The target is PTS sugar transporter subunit IIA from Eubacterium.

Target sequence: MNGIVVVGHNHFAEGVVSAGEMILGPQEHVKYVCLTEGVDAFSKQLNETLDEAFGKYDSVVVLADAKGGTPFNQSLRYKLENAKDNMYIVAGVNLPLLMELALRLGEDDIEKVLADVIATGQSSIELESVEDDDDDDDDIV

Starting binder: SPGYLTEEEKELVEELFEEVEELIENNDIKEEIIEVFEAIKEFYERNGTLSIEDLEDFVELVEDVAAQ

All structures and binding outcomes here are predicted, and none has been measured.

Trial 1 is Glu53→His/Asp54→Phe/Glu60→Ile, on the binder's third helix. Glu53 rests on target Val39, Asp54 hydrogen-bonds to target Thr70, Asn73 and Gln74, and Glu60 forms a salt bridge with target Arg77. The variant's predicted engagement with the target fades. It has no reliable placement, perhaps because greasy side chains cannot replace those polar bonds.

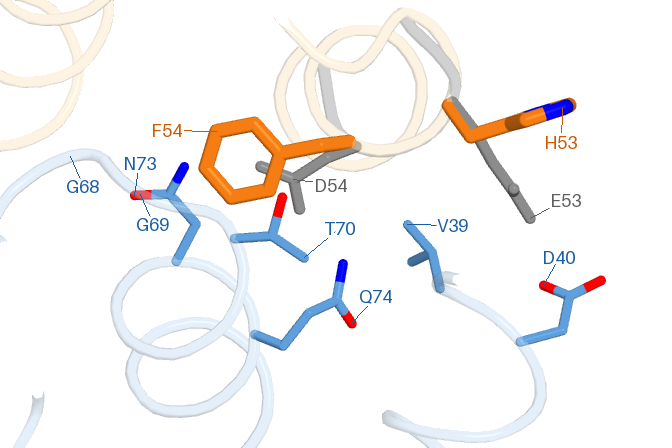
Asp54→Phe and Glu53→His overlaid on the earlier pose near Val39, Thr70, Asn73 and Gln74, with old side chains gray, new ones orange and target residues blue. In every panel, a dashed line is a polar contact in that particular model; the text goes by what most predictions agree on, which may be fewer bonds.

Trial 2 is Glu32→Phe/Phe43→Trp/Asp54→Ser. On the second helix, Glu32 touches target Leu76 and Phe43 covers target Gly68 and Gly69, while Asp54 bonds to the Thr70 region. In silico, these mutations should lower affinity. The binding mode becomes uncertain, and either the bulkier rings or the missing carboxylate could be responsible.

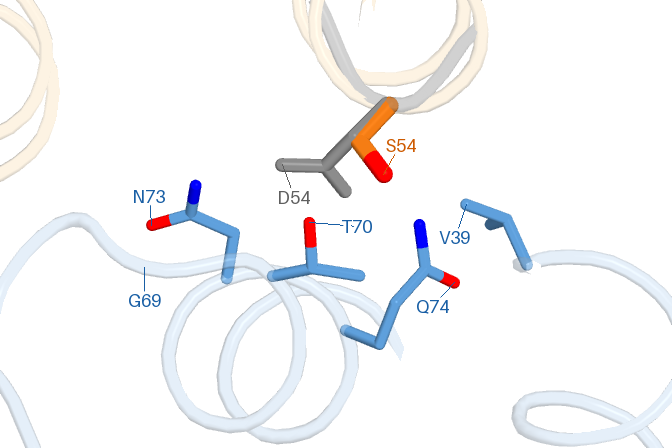
Asp54→Ser overlaid on the earlier pose near target Thr70, Asn73 and Gln74.

Trial 3 is Ile33→Thr/Ala39→Arg/Leu61→Lys. Ile33 and Leu61 both lean on target Leu80, and Ala39 meets target Lys67. Per the model, the combination probably reduces affinity. No dependable complex emerges. Plausibly it hurts both to take hydrophobic cover off a leucine and to put a positive charge beside a lysine.

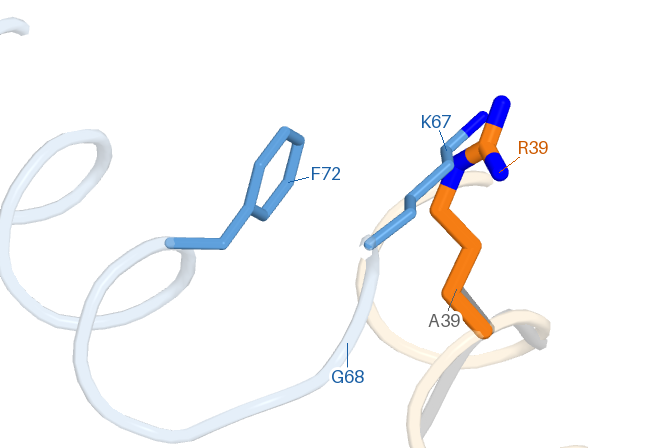
Ala39→Arg overlaid on the earlier pose near target Lys67, Gly68 and Phe72.

Trial 4 is Glu53→Ser alone. The glutamate touches target Val39 and lies near the like charge of target Asp40. The computed result is weaker binding, with no clear docking position. Any relief from repulsion may be outweighed by losing the reach to Val39.

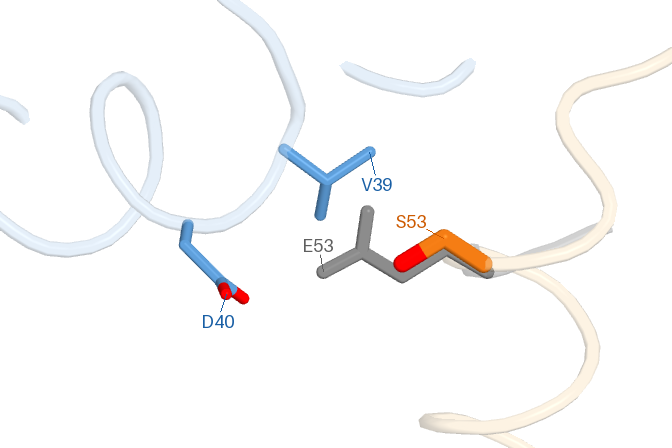
Glu53→Ser beside target Val39 and Asp40.

Trial 5 is Glu32→Lys/Asp54→Ser/Asp57→His. Glu32 contacts target Leu76, Asp54 bonds around target Thr70, and Asp57 pairs with target Gln74 and Arg77. The set is predicted to be unfavorable for binding. The model cannot place it with confidence, and stripping acids from a surface facing Arg77 and several hydrogen-bond donors is a reasonable suspect.

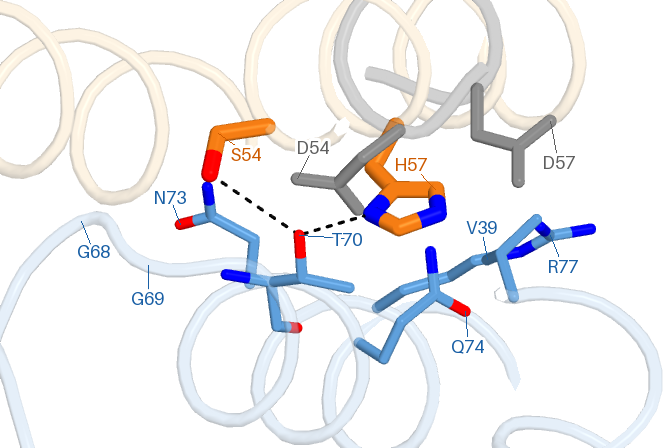
Asp57→His and Asp54→Ser near target Thr70, Asn73, Gln74 and Arg77.

Trial 6 is Val36→Phe/Ile40→Thr/Asp54→Tyr. Val36 sits against target Phe72 and Leu76, Ile40 against target Gly68 and Asn73, and Asp54 among its polar partners. Here the mutations lower predicted binding. The arrangement is unresolved, possibly because aromatic rings crowd sites that held compact residues.

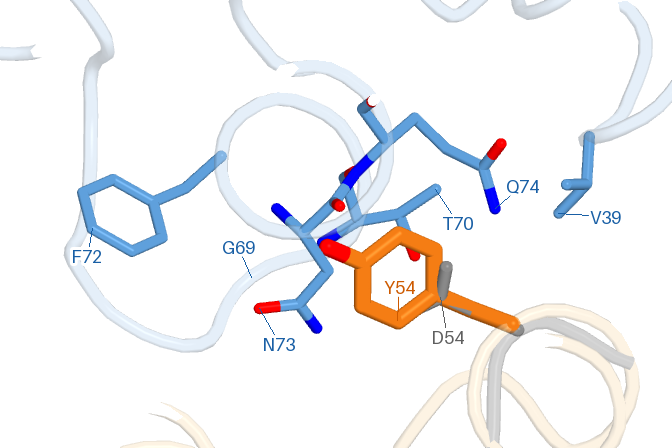
Asp54→Tyr overlaid on the earlier pose near target Thr70, Asn73 and Gln74.

Trial 7 is Ala39→Lys, where the binder's methyl group meets target Lys67. Modelled engagement likely weakens, and no trustworthy pose remains. As with the earlier arginine, a long positive side chain may repel Lys67 or simply lack room.

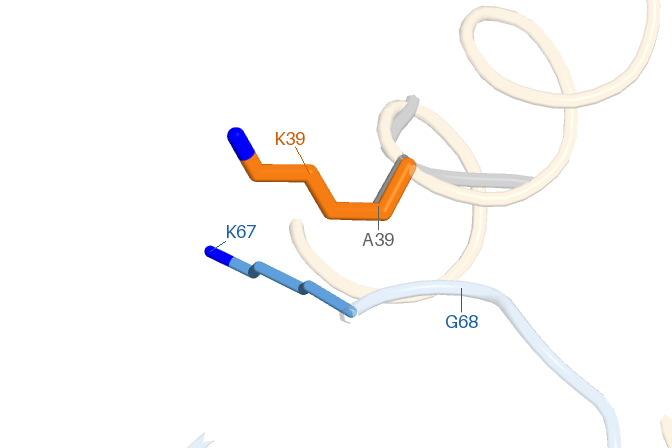
Ala39→Lys overlaid on the earlier pose near target Lys67 and Gly68.

Trial 8 is Leu61→Glu, at a contact with target Leu80. In silico, affinity should drop. The variant finds no convincing fit. Although target Arg77 is nearby, a carboxylate is probably a poor substitute for leucine on this nonpolar patch.

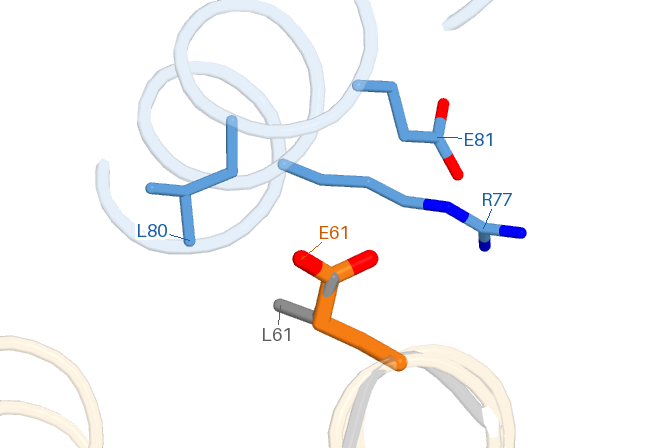
Leu61→Glu overlaid on the earlier pose near target Arg77, Leu80 and Glu81.

Trial 9 is Glu32→Arg, at the binder residue lying against target Leu76. Per the model, this probably costs affinity, leaving the docking in doubt. Target Lys79 is close, which might favor an acid here, since the phenylalanine and lysine variants also gave up the negative charge.

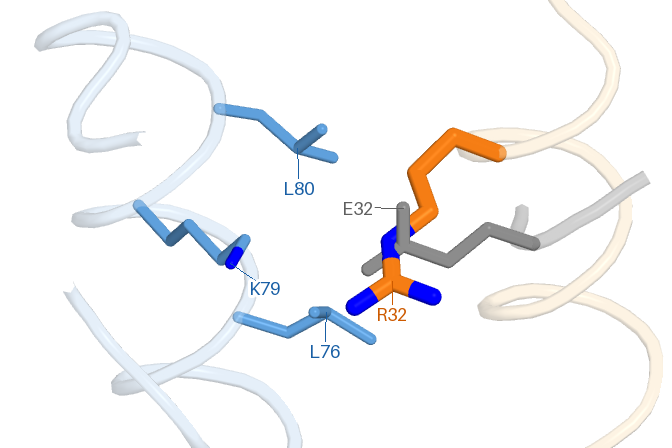
Glu32→Arg near target Leu76, Lys79 and Leu80.

Trial 10 is Ala39→Ser, again opposite target Lys67. The computed result is much tighter binding, and this becomes the working design.

Ser39 still touches Lys67, but the whole binder shifts. Its Lys30 reaches target Leu80, and Asp54 now nestles against target His9 and hydrogen-bonds to it. Val36 leaves target Leu76, Ile40 leaves Asn73, and Phe43 leaves Gly68. Leu61 now lies on target Asn73 and Arg77. A small, neutral, polar residue may suit the lysine's surroundings, but the local contact doesn't explain so large a gain, which more likely comes from the new seating.

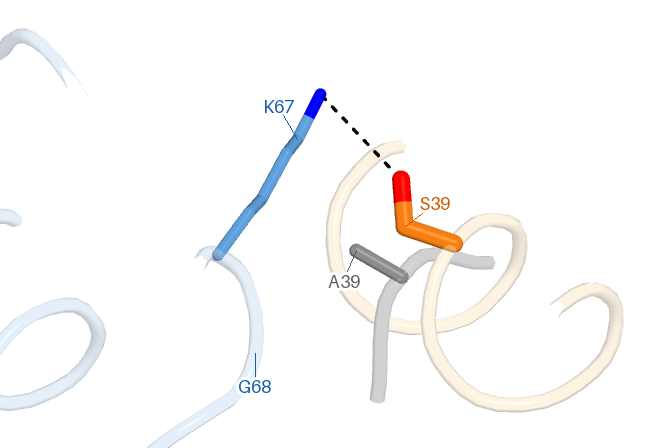
Ala39→Ser beside target Lys67 and Gly68.

Trial 11 is Leu61→Lys in the new working design, where the leucine lies across target Asn73 and Arg77. The mutation is predicted to be strongly unfavorable, and a well-defined complex is lost. Lysine probably sacrifices nonpolar packing while bringing a like charge up to the arginine.

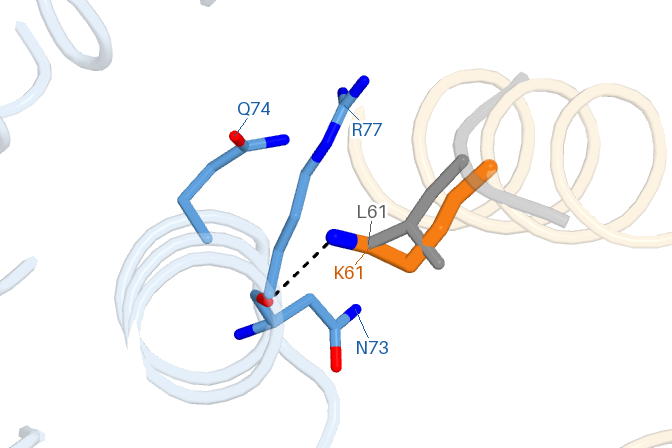
Leu61→Lys near target Asn73, Gln74 and Arg77.

Trial 12 is Phe58→Tyr, on a third-helix residue that only grazes target Asn73. Here predicted binding falls sharply, with no credible placement. So faint a contact doesn't explain the result. The added hydroxyl might disturb the binder's own packing.

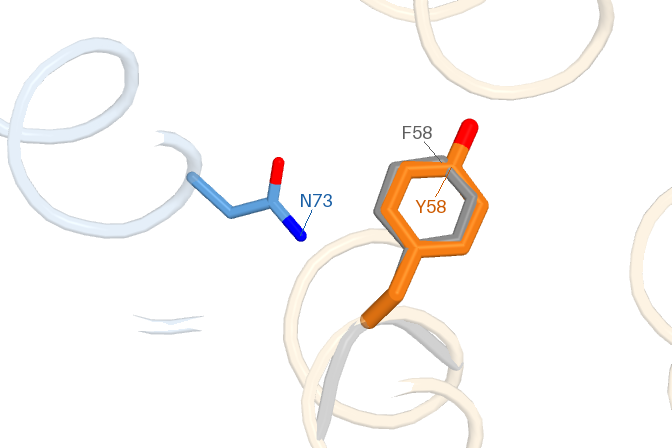
Phe58→Tyr overlaid on the earlier pose near target Asn73.

Trial 13 is Val36→Leu/Leu61→Asp/Asp64→Gln. Val36 touches target Phe72, Leu61 touches target Asn73 and Arg77, and Asp64 forms a salt bridge with that arginine. Predicted engagement fades markedly.

Leu36 trades Phe72 for Asn73 and Leu76. Asp61 takes over the salt bridge to Arg77 but leaves Asn73, Gln64 has no lasting contact, and binder Lys30 comes off target Leu80. Relocating the salt bridge apparently cannot make up for the altered packing, though the mutations can't be judged separately.

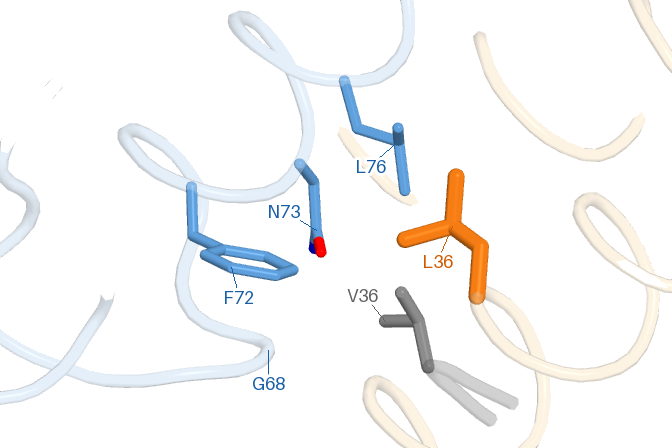
Val36→Leu among target Phe72, Asn73 and Leu76.

Trial 14 is Lys30→Met/Asp54→Gln/Phe58→Tyr. Lys30 reaches from a loop to target Leu80, Asp54 hydrogen-bonds to target His9 and Thr70, and Phe58 brushes target Asn73. In silico, affinity should fall a long way.

Most contacts survive. Met30 stays on Leu80, Gln54 bonds to His9 and the Thr70 backbone, and Tyr58 still skims Asn73, although Leu61 slips off it. Since Phe58→Tyr alone is predicted to be very costly, it could account for the loss without help from the others.

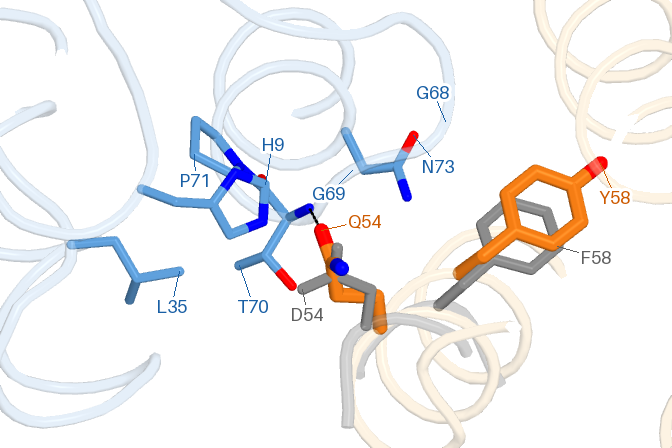
Asp54→Gln and Phe58→Tyr near target His9, Gly69, Thr70 and Asn73.

Trial 15 is Glu45→Lys/Glu63→Arg/Asp64→Glu. Neither glutamate has a persistent target contact, while Asp64 lies against target Arg77 in a salt bridge. Per the model, the set probably boosts affinity, and it is carried forward as the working design.

Glu64 keeps both interactions with Arg77, and the binder's terminal Gln68 gains a hydrogen bond to target Glu81. Lys45 and Arg63 stay off the interface. The longer acid may fit better, or the charge reversals may steady this very acidic binder, but no variant separates these effects.

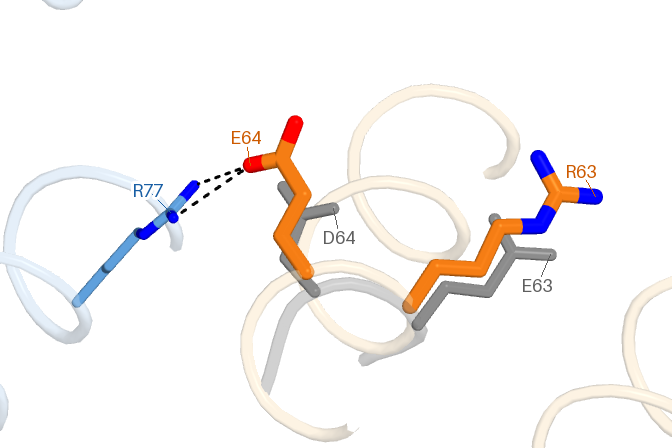
Asp64→Glu and Glu63→Arg shown with target Arg77.

Trial 16 is Asp54→Ser on its own. The aspartate hydrogen-bonds to target His9 and Thr70 and fits against target Gly69. The computed result is far weaker binding. Serine makes only glancing contact with His9 and Thr70, so it is probably too short to bridge them, besides lacking the charge.

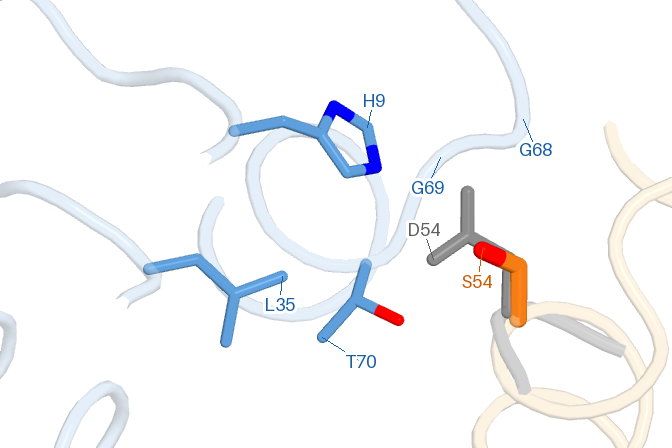
Asp54→Ser near target His9, Gly69 and Thr70.

Trial 17 is Asp57→Phe. In the working design, this aspartate touches target Val39 and Thr70 and hydrogen-bonds to the threonine. The mutation is predicted to be highly unfavorable for binding.

The ring keeps both neighbors but cannot make that bond. Binder Asp54 gains a bond to the Thr70 backbone, yet Glu64 no longer lies snugly against target Arg77, and Gln68 lets go of target Glu81. The extra bulk may tilt the end of the helix away.

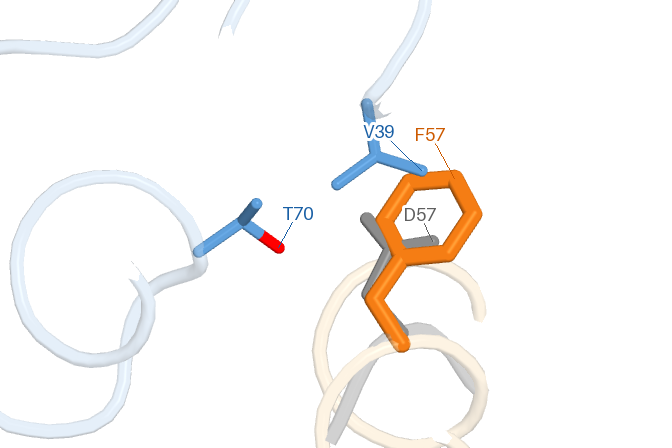
Asp57→Phe against target Val39 and Thr70.

The best design overall comes from trial 15 and carries Ala39→Ser/Glu45→Lys/Glu63→Arg/Asp64→Glu. Its interface is modelled with confidence, and it is predicted to bind far better than the start.

Final binder: SPGYLTEEEKELVEELFEEVEELIENNDIKEEIIEVFESIKEFYKRNGTLSIEDLEDFVELVREVAAQ

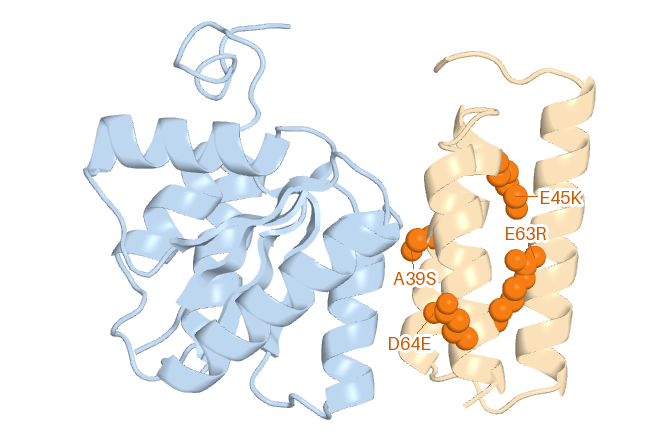
The final complex, with the target pale blue, the binder pale orange and side chains that differ from the start as orange spheres.

For this target, the predictions favor a third helix with compact acids at binder positions 54 and 57. Asp54 hydrogen-bonds to target His9 and Thr70, and Asp57 bonds to Thr70 beside target Val39. Further along, they favor hydrophobic Leu61 across target Asn73 and Arg77, and an acid at 64 pairing with that arginine. Binder Gln68 adds a bond to target Glu81.

On the second helix, the clearest preference is a small, neutral serine at 39 facing target Lys67, which also forms a salt bridge with binder Glu35. Binder Val36 and Ile40 supply nonpolar contact with target Phe72 and Gly68, respectively, while Lys30, Glu32 and Ile33 gather around target Leu80, with Glu32 also on Leu76. Several of these positions were changed only in combination or not at all, so their preferences are less certain.

The predictions argue against long positive side chains at binder positions 32 and 39, either charge at 61, serine at 54, an aromatic ring at 57, and tyrosine at 58, even though that last position hardly meets the target.